The starting design was an 82-residue helical minibinder, modelled against a DUF3908 family protein from Clostridium, or possibly a single domain of it.

Target sequence: MEINFEELYNVFKAKSAWDSNYKKEYTLFNGIKKLIDVEAIKAIYPKNLFVEEENLKVIILTDTSICLFELLDSNKLNGFCTSRGSIGSLNIDMDCEYRGNNQLEIKFYDKESIILNGEKDTNEYYRDKMNEKIREIFKELS

Starting binder sequence: MTKTKRIALMEFKKGREKNPEILFSNMIDFLREYIEEGGSEEYPLDDDDIEQLNLLILAIETSDPKALEKFKKRFEELEKQE

Folding the sequences together gives this model.
């Protein structure tokens, strides 16, 4: 599975059809599809992808904005979309060893930081793909 | 029980393999052939049936070994409802 909107959407659609535990994630992606033009998405980062007991938080970059979405317990989509100009700084901590972990902190002037961490934000099977995505997001925002 | 769940369960029941990776690899092979044939003369597949079976294939293909163990338990639960 590659980490892009279409594949994530189809995977959660498929998993939710056969396991109701994935209904929340599928509902979240359906909500995002109503709010964001999929063709405008430059990068997507599914924070807590397949992490037990953690809420999935979907970060989306477009040319002009950075967004974060999650589904609350009441089936209510919550999130924000703000200008990339709202980002005050990017702090990258990159382990340069083979299969090293990456942490990216996205600091906003007026909001809590978003922290991306490859090994914390997914399971052991998707960790390397998440670390690739962190590098991609750093390049896109810098 | 839906038609597509019944089809998947028929192949699940035939499995003698305890390894979930092999068990579900064999199920994928069966489902792809069944879809290609359009089902059987007695039990043809409509477009919704094909979509649901393709969703099952995708769910299995994107599942790590821990997720496949959970999938196996879901099929065992489904088998008890029959």
């Amino acid at each position: 599975m590659e980490i892009n909107f279409e594949e994530l959407y189809n995977v959660f659609k498929a998993k939710s059809a056969w396991d109701s535990n994935y209904k929340k994630e599928y509902t979240l992606f359906n909500g995002i599809k109503k709010l964001i033009d999929v063709e405008a998405i430059k990068a997507i980062y599914p924070k807590n992808l397949f992490v037990e007991e953690e809420n999935l938080k979907v970060i989306i970059l477009t040319d002009t904005s950075i967004c974060l979405f999650e589904l609350l317990d009441s089936n209510k989509l919550n999130g924000f979309c703000t200008s990339r100009g709202s980002i005050g700084s990017l702090n990258i901590d990159m382990d340069c060893e083979y299969r090293g972990n990456n942490q990216l902190e996205i600091k906003f002037y007026d909001k809590e930081s978003i922290i991306l961490n490859g090994e914390k934000d997914t399971n052991e099977y998707y960790r390397d793909k998440m670390n690739e995505k962190i590098r991609e997001i750093f390049k896109e925002l810098s | 029980m839906t038609k597509t769940k019944r089809i998947a369960l028929m192949e699940f029941k035939k499995g003698r393999e305890k390894n979930p990776e092999i068990l579900f690899s064999n199920m994928i092979d069966f489902l792809r052939e069944y879809i290609e044939e359009g089902g059987s003369e007695e039990y043809p597949l409509d477009d919704d049936d094909i979509e649901q079976l393709n969703l099952l294939i995708l769910a299995i293909e994107t599942s790590d070994p821990k997720a496949l163990e959970k999938f196996k338990k879901r099929f065992e639960e489904l088998e008890k409802q029959e």

Every structure and outcome described here was predicted by computer, and binding was never measured.

The binder's third helix lay along a helical stretch of the target. Binder residues L55, L58, A59 and T62 covered a patch formed by target N10, V11, K13, A14 and K15, while binder K5, L56, F71 and F75 gathered from three helices around target W18. Salt bridges joined binder E51 to target K13 and binder K70 to target E52. Binder T62 (through its backbone), S63 and D64 made hydrogen bonds to target Y126, K15 and N123, respectively, and binder D64 and P65 rested against target Y125.

A script chose the swaps. Each candidate was made from, and compared with, the parent sequence, meaning the best design up to that point.

## Candidate 1: K5Y

K5Y put an aromatic ring in place of a first-helix lysine that lay against target W18. The candidate was predicted to bind worse. Y5 still met W18, and new contacts appeared, including binder M1 and R74 with W18, but binder F75 lost touch with that tryptophan. The ring may have rearranged the group around W18 unfavorably.

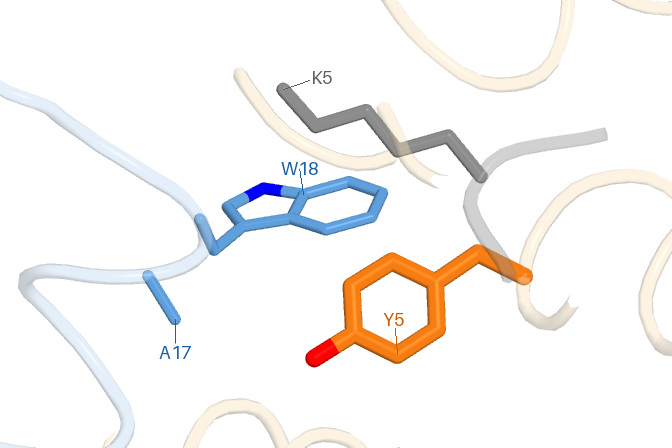
Binder swap K5Y, with the old side chain in gray, the new one in orange and target A17 and W18 in blue. Dashes in these pictures mark polar contacts in a single prediction; the text counts only contacts that most of the models share.

## Candidate 2: A8G

A8G removed the methyl group of a first-helix alanine that only grazed target W18. The swap was predicted to be strongly deleterious, and the binder could not be placed reliably on the target. Glycine favors helices much less than alanine does, so it may have loosened the helix beside W18.

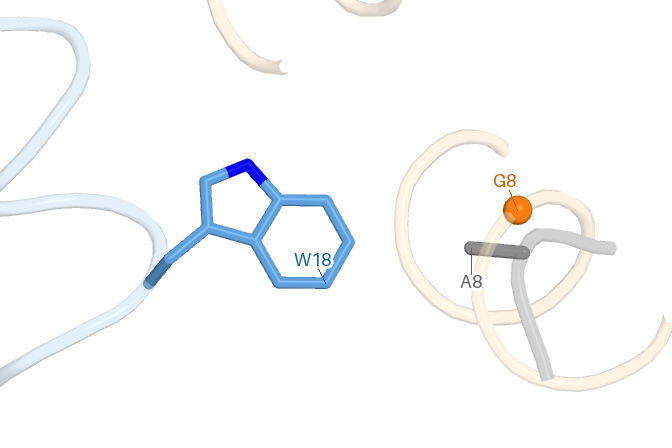
Binder swap A8G beside target W18.

## Candidate 3: L56M, D64G and F75E

L56M and F75E changed two hydrophobic neighbors of target W18, while D64G removed a loop side chain that met target N123 and Y125. The candidate was a far poorer predicted binder, with no trustworthy model of the complex. A charge beside the tryptophan or a more flexible loop could have been responsible, but the effects could not be separated.

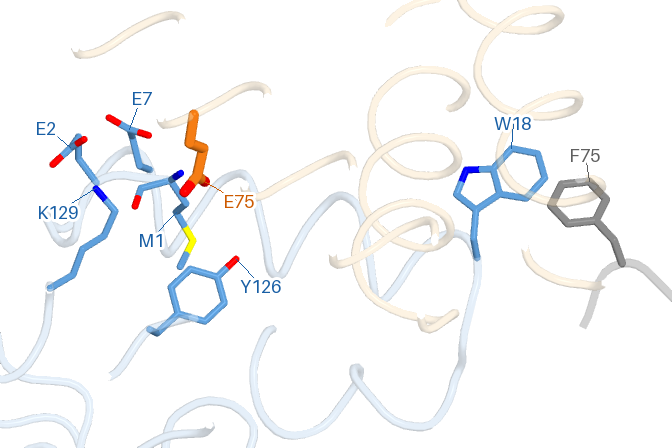
Binder swap F75E, laid onto the earlier design's pose, with target residues including W18 and Y126.

## Candidate 4: T4S and F75M

T4S trimmed a first-helix residue at the fringe of target W18, and F75M replaced a fourth-helix ring in contact with it. The pair underperformed in silico. M75 still reached W18, and binder K5 and R74 gained contacts with target A17 and D19, respectively. However, binder E51 and L55 parted from target K13, and binder D64 lost its hydrogen bond to target N123, suggesting that the binder had shifted.

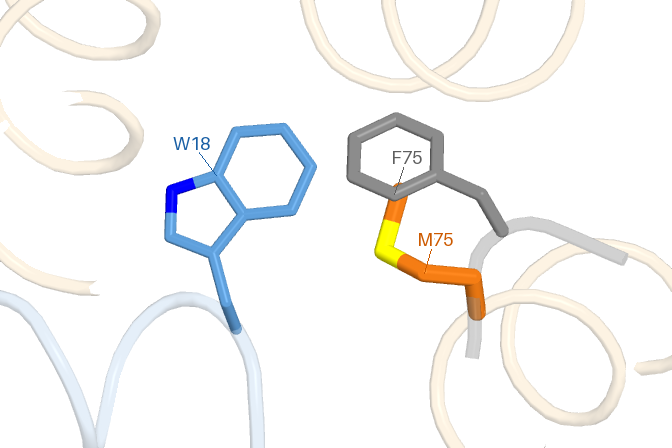
Binder swap F75M next to target W18.

## Candidate 5: L55K and L58A

L55K and L58A replaced two third-helix leucines, the first lying against target K13 and A14, the second against N10, V11 and A14. Together they were predicted to be very harmful, leaving the binding arrangement uncertain. Both swaps probably reduced the nonpolar cover over target A14.

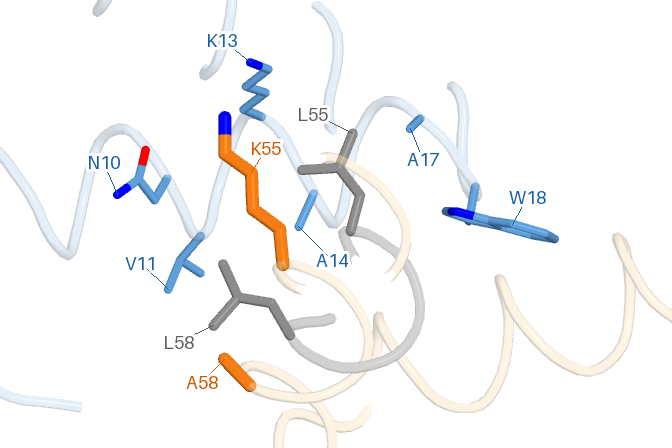
Binder swaps L55K and L58A, laid onto the earlier design's pose, with target N10, V11, K13, A14, A17 and W18.

## Candidate 6: K5E, Q52K and A59Y

K5E reversed a charge beside target W18, Q52K added one at the edge of target A17 and W18, and A59Y enlarged an alanine facing target A14 and K15. The candidate was predicted to bind far worse, and no dependable complex emerged. Crowding by tyrosine between the helices was one plausible cause, although either charge change could have contributed.

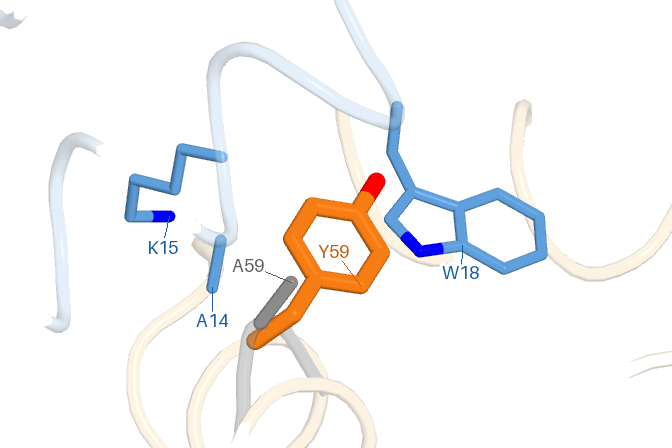
Binder swap A59Y with target A14, K15 and W18.

## Candidate 7: T4S and R74K

T4S, at the margin of target W18, was now paired with R74K, at a fourth-helix position with no consistent target contact. This candidate outperformed the starting design in silico and became the parent sequence. S4 settled against W18, K74 met target D19, and the backbone of binder Q52 gained a hydrogen bond to W18. The smaller side chains may have allowed a closer fit, though neither swap was tested alone.

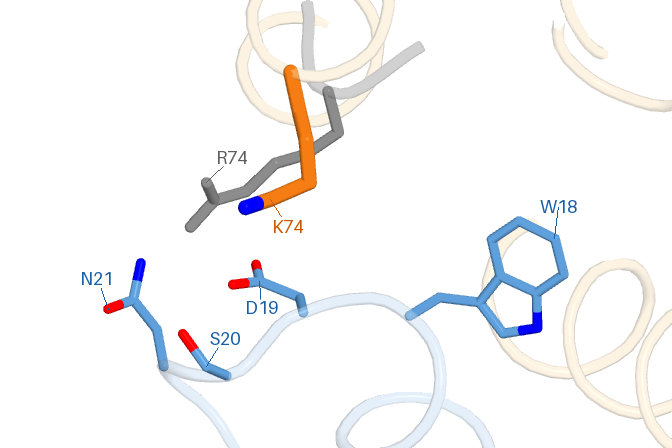
Binder swap R74K near target W18, D19, S20 and N21.

## Candidate 8: L55M, A59W and A67V

L55M changed a leucine touching target A14, A59W an alanine against target A14 and K15, and A67V a fourth-helix residue that brushed target Y22. The combination was predicted to be highly deleterious. M55 touched K13 and A14, W59 lay against K15 and W18, and V67 had no lasting partner. Binder T62 gained hydrogen bonding to K15, but hydrogen bonds to target W18, N123 and Y126 disappeared. The bulky W59 may have pushed the binder out of register.

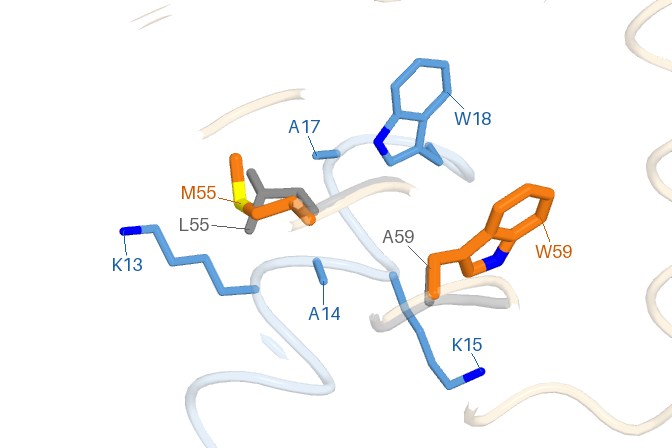
Binder swaps L55M and A59W with target K13, A14, K15, A17 and W18.

## Candidate 9: E21D and L55R

E21D shortened a second-helix side chain that skimmed target Y125, and L55R put a charge in place of the leucine over target A14. The candidate was a much poorer predicted binder and had no well-defined position on the target. Arginine probably suited the nonpolar contact poorly, though E21D could not be ruled out.

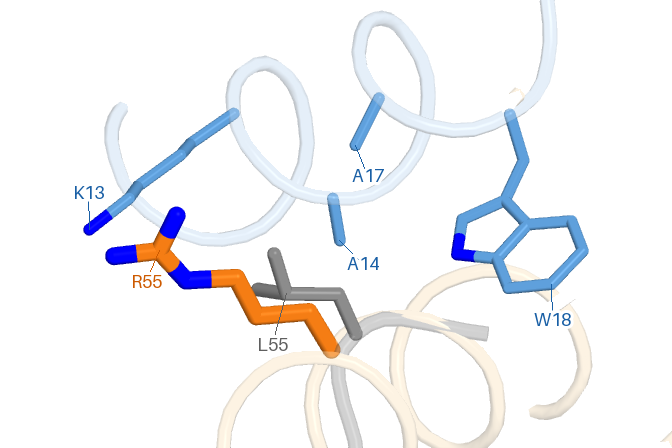
Binder swap L55R, laid onto the earlier design's pose, with target K13, A14, A17 and W18.

## Candidate 10: L55K

L55K alone replaced the leucine covering target A14. It was predicted to be very harmful, and the complex could no longer be modelled with confidence. This single swap was therefore enough to disrupt the prediction. Lysine likely paid a penalty for burying its charge against alanine, and nearby target K13 may have repelled it.

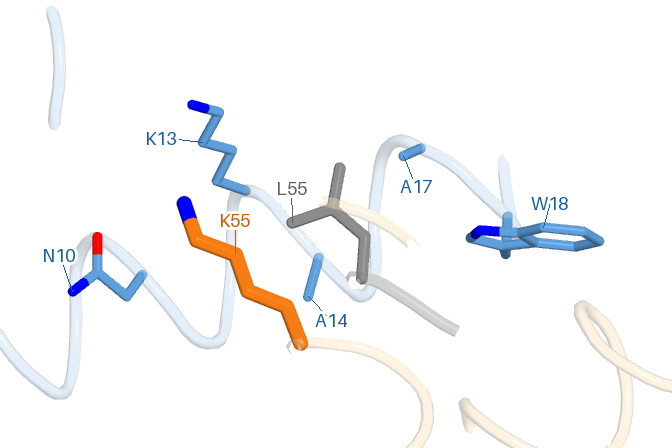
Binder swap L55K, laid onto the earlier design's pose, with target N10, K13, A14, A17 and W18.

## Candidate 11: T2S, S25E and A59T

T2S, near the binder's N terminus, and S25E, in its second helix, changed residues without regular target contacts. A59T added a hydroxyl and a methyl group to the alanine facing target A14 and K15. The candidate was predicted to bind better, and all three swaps entered the parent sequence.

T59 hydrogen-bonded to the backbone of A14 and K15 while staying against K15, although a salt bridge from binder K66 to target E52 was lost. Threonine seemed small enough to fit while offering the backbone a polar partner. That was a plausible source of the gain, but A59T was not isolated.

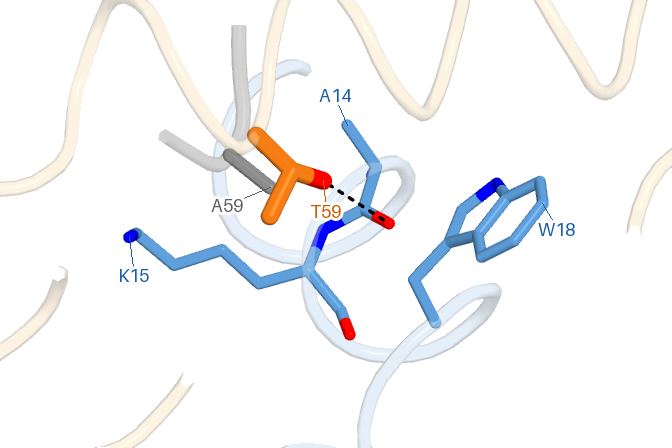
Binder swap A59T beside target A14, K15 and W18.

## Candidate 12: L56Y and K66M

L56Y enlarged a third-helix leucine against target W18, and K66M removed a fourth-helix charge in faint contact with target Y125. The pair greatly underperformed in silico, giving no reliable placement. Tyrosine may have been too large for the space beside W18, though the role of K66M remained unknown.

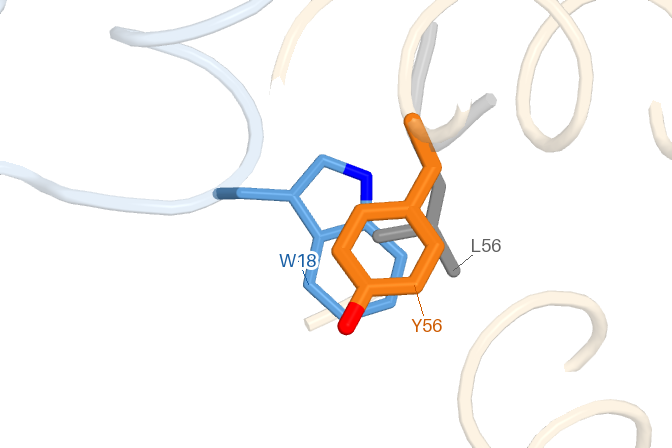
Binder swap L56Y next to target W18.

## Candidate 13: L55K

L55K was applied to the updated parent sequence, in which the leucine touched target A14 and A17. It was predicted to be strongly deleterious, again without a credible complex. The swaps inherited from candidate 11 evidently did not offset a charge on this nonpolar patch.

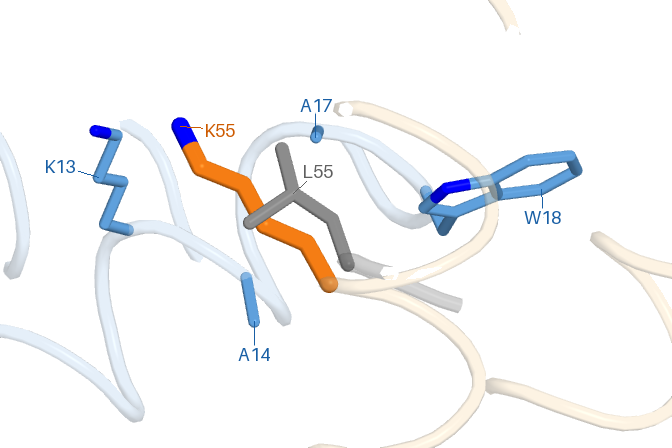
Binder swap L55K, laid onto the earlier design's pose, with target K13, A14, A17 and W18.

## Candidate 14: Q52E and T59Y

Q52E charged a residue whose backbone hydrogen-bonded to target W18, and T59Y replaced the threonine bonded to the backbone of target A14 and K15. The candidate was predicted to bind much worse. E52 kept its bond and also leaned on W18, while Y59 touched A14, K15 and W18 but lacked threonine's hydrogen bonds. Their loss, the ring's bulk or the new charge may have outweighed the wider contact.

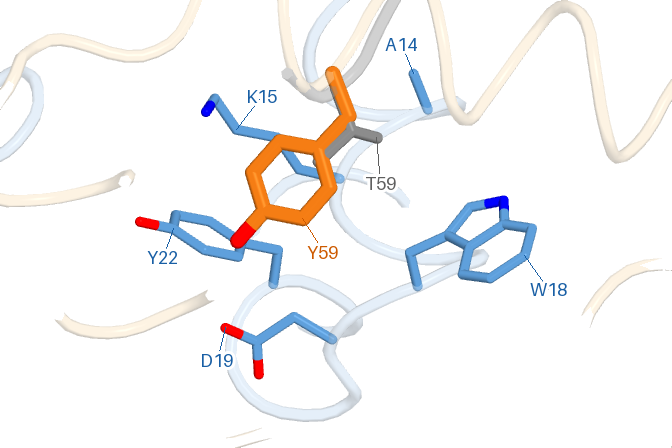
Binder swap T59Y with target A14, K15, W18, D19 and Y22.

## Candidate 15: R6K

R6K exchanged one positive residue for another at a first-helix site that did not consistently reach the target. The swap was predicted to be neutral, and the parent sequence kept R6. K6 also stayed out of the interface, which probably explained the lack of effect.

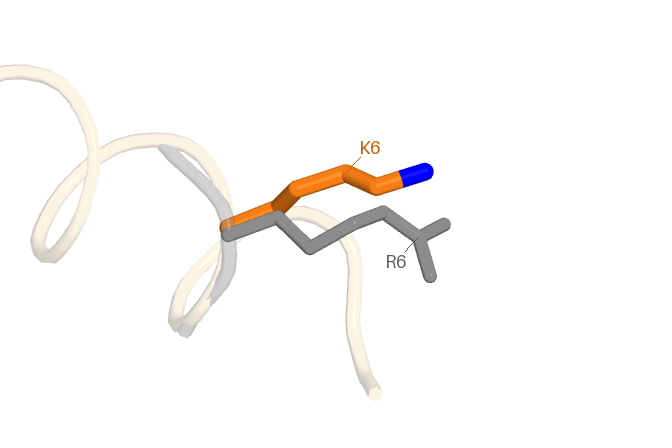
Binder swap R6K, with no target residue close enough to be drawn.

## Candidate 16: E21D and T59F

E21D altered a residue now without a stable target contact, while T59F removed the hydroxyl bonded to the backbone of target A14 and K15. The candidate was a far poorer predicted binder, with its placement unresolved. Tyrosine, tryptophan and phenylalanine at position 59 had now all accompanied large losses, suggesting limited room there, although each came with other swaps.

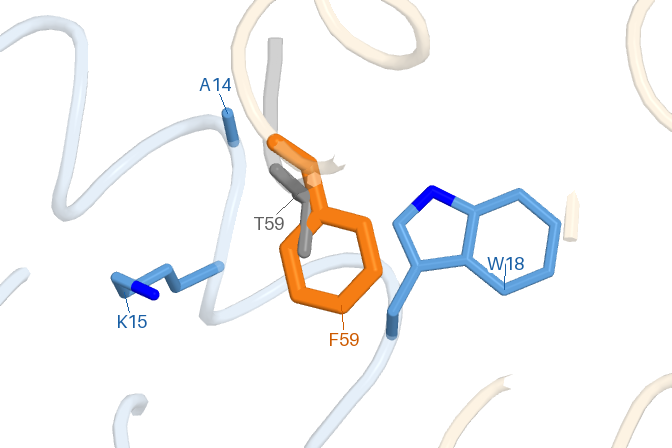
Binder swap T59F beside target A14, K15 and W18.

## Candidate 17: L55K and T59A

L55K replaced the leucine over target A14 and A17, and T59A returned the threonine at target A14 and K15 to alanine. The pair was predicted to be very harmful and yielded no convincing complex. Since earlier parent sequences had accommodated A59 and L55K alone had caused large losses, lysine was the likelier cause.

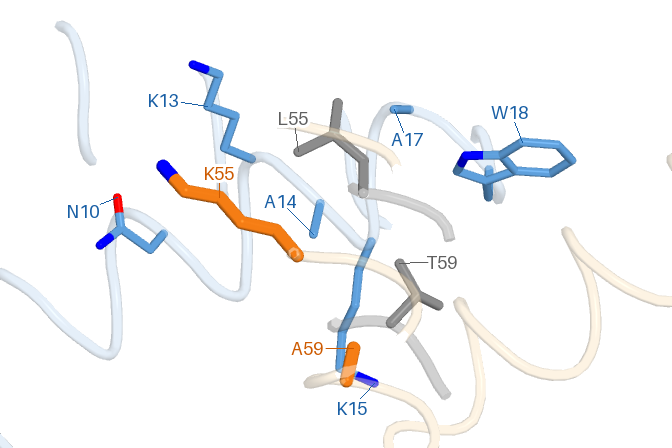
Binder swaps T59A and L55K, laid onto the earlier design's pose, with target N10, K13, A14, K15, A17 and W18.

## Candidate 18: N19G

N19G removed a side chain from the loop between the binder's first two helices, where it had no persistent target contact. The swap was predicted to be beneficial and was carried forward. G19 did not engage the target either, so contacts did not explain the gain. Glycine may have eased the turn.

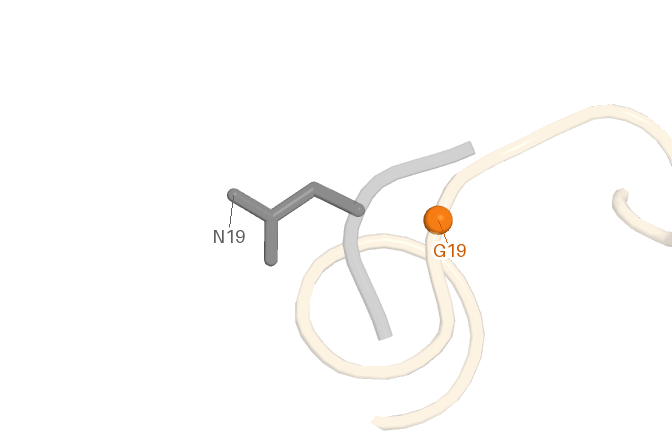
Binder swap N19G, with no target residue near enough to be shown.

## The resulting design

Candidate 18 was the best design overall. It carried T2S, T4S, N19G, S25E, A59T and R74K, had a confidently modelled interface, and was predicted to bind far better than the starting design.

Final binder sequence: MSKSKRIALMEFKKGREKGPEILFENMIDFLREYIEEGGSEEYPLDDDDIEQLNLLILTIETSDPKALEKFKKKFEELEKQE

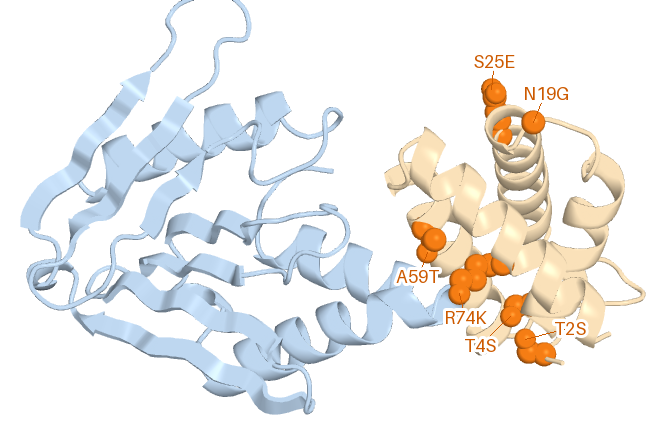
The whole final complex, with the target in pale blue, the binder in pale orange and side chains that differ from the start as orange spheres.

The predictions favored a binder that enclosed target W18 and fitted closely over target A14. Binder L56, F71 and F75 gave the tryptophan hydrophobic neighbors, joined by K5 and the small S4 and A8. Leucines at binder positions 55 and 58 covered A14, and position 59 suited a small residue, with threonine able to bond to the target backbone. Around this core, the favored design had salt bridges from binder E51, K70 and K74 to target K13, E52 and D19, respectively, and hydrogen bonds from binder T62 and S63 to target K15 and from binder D64 to target N123.

The clearest things to avoid were a positive charge at binder position 55 and glycine at helical position 8, followed by tyrosine at position 5. With less certainty, because the swaps came in combinations, the predictions also disfavored aromatic rings at positions 56 and 59 and the replacement of F75.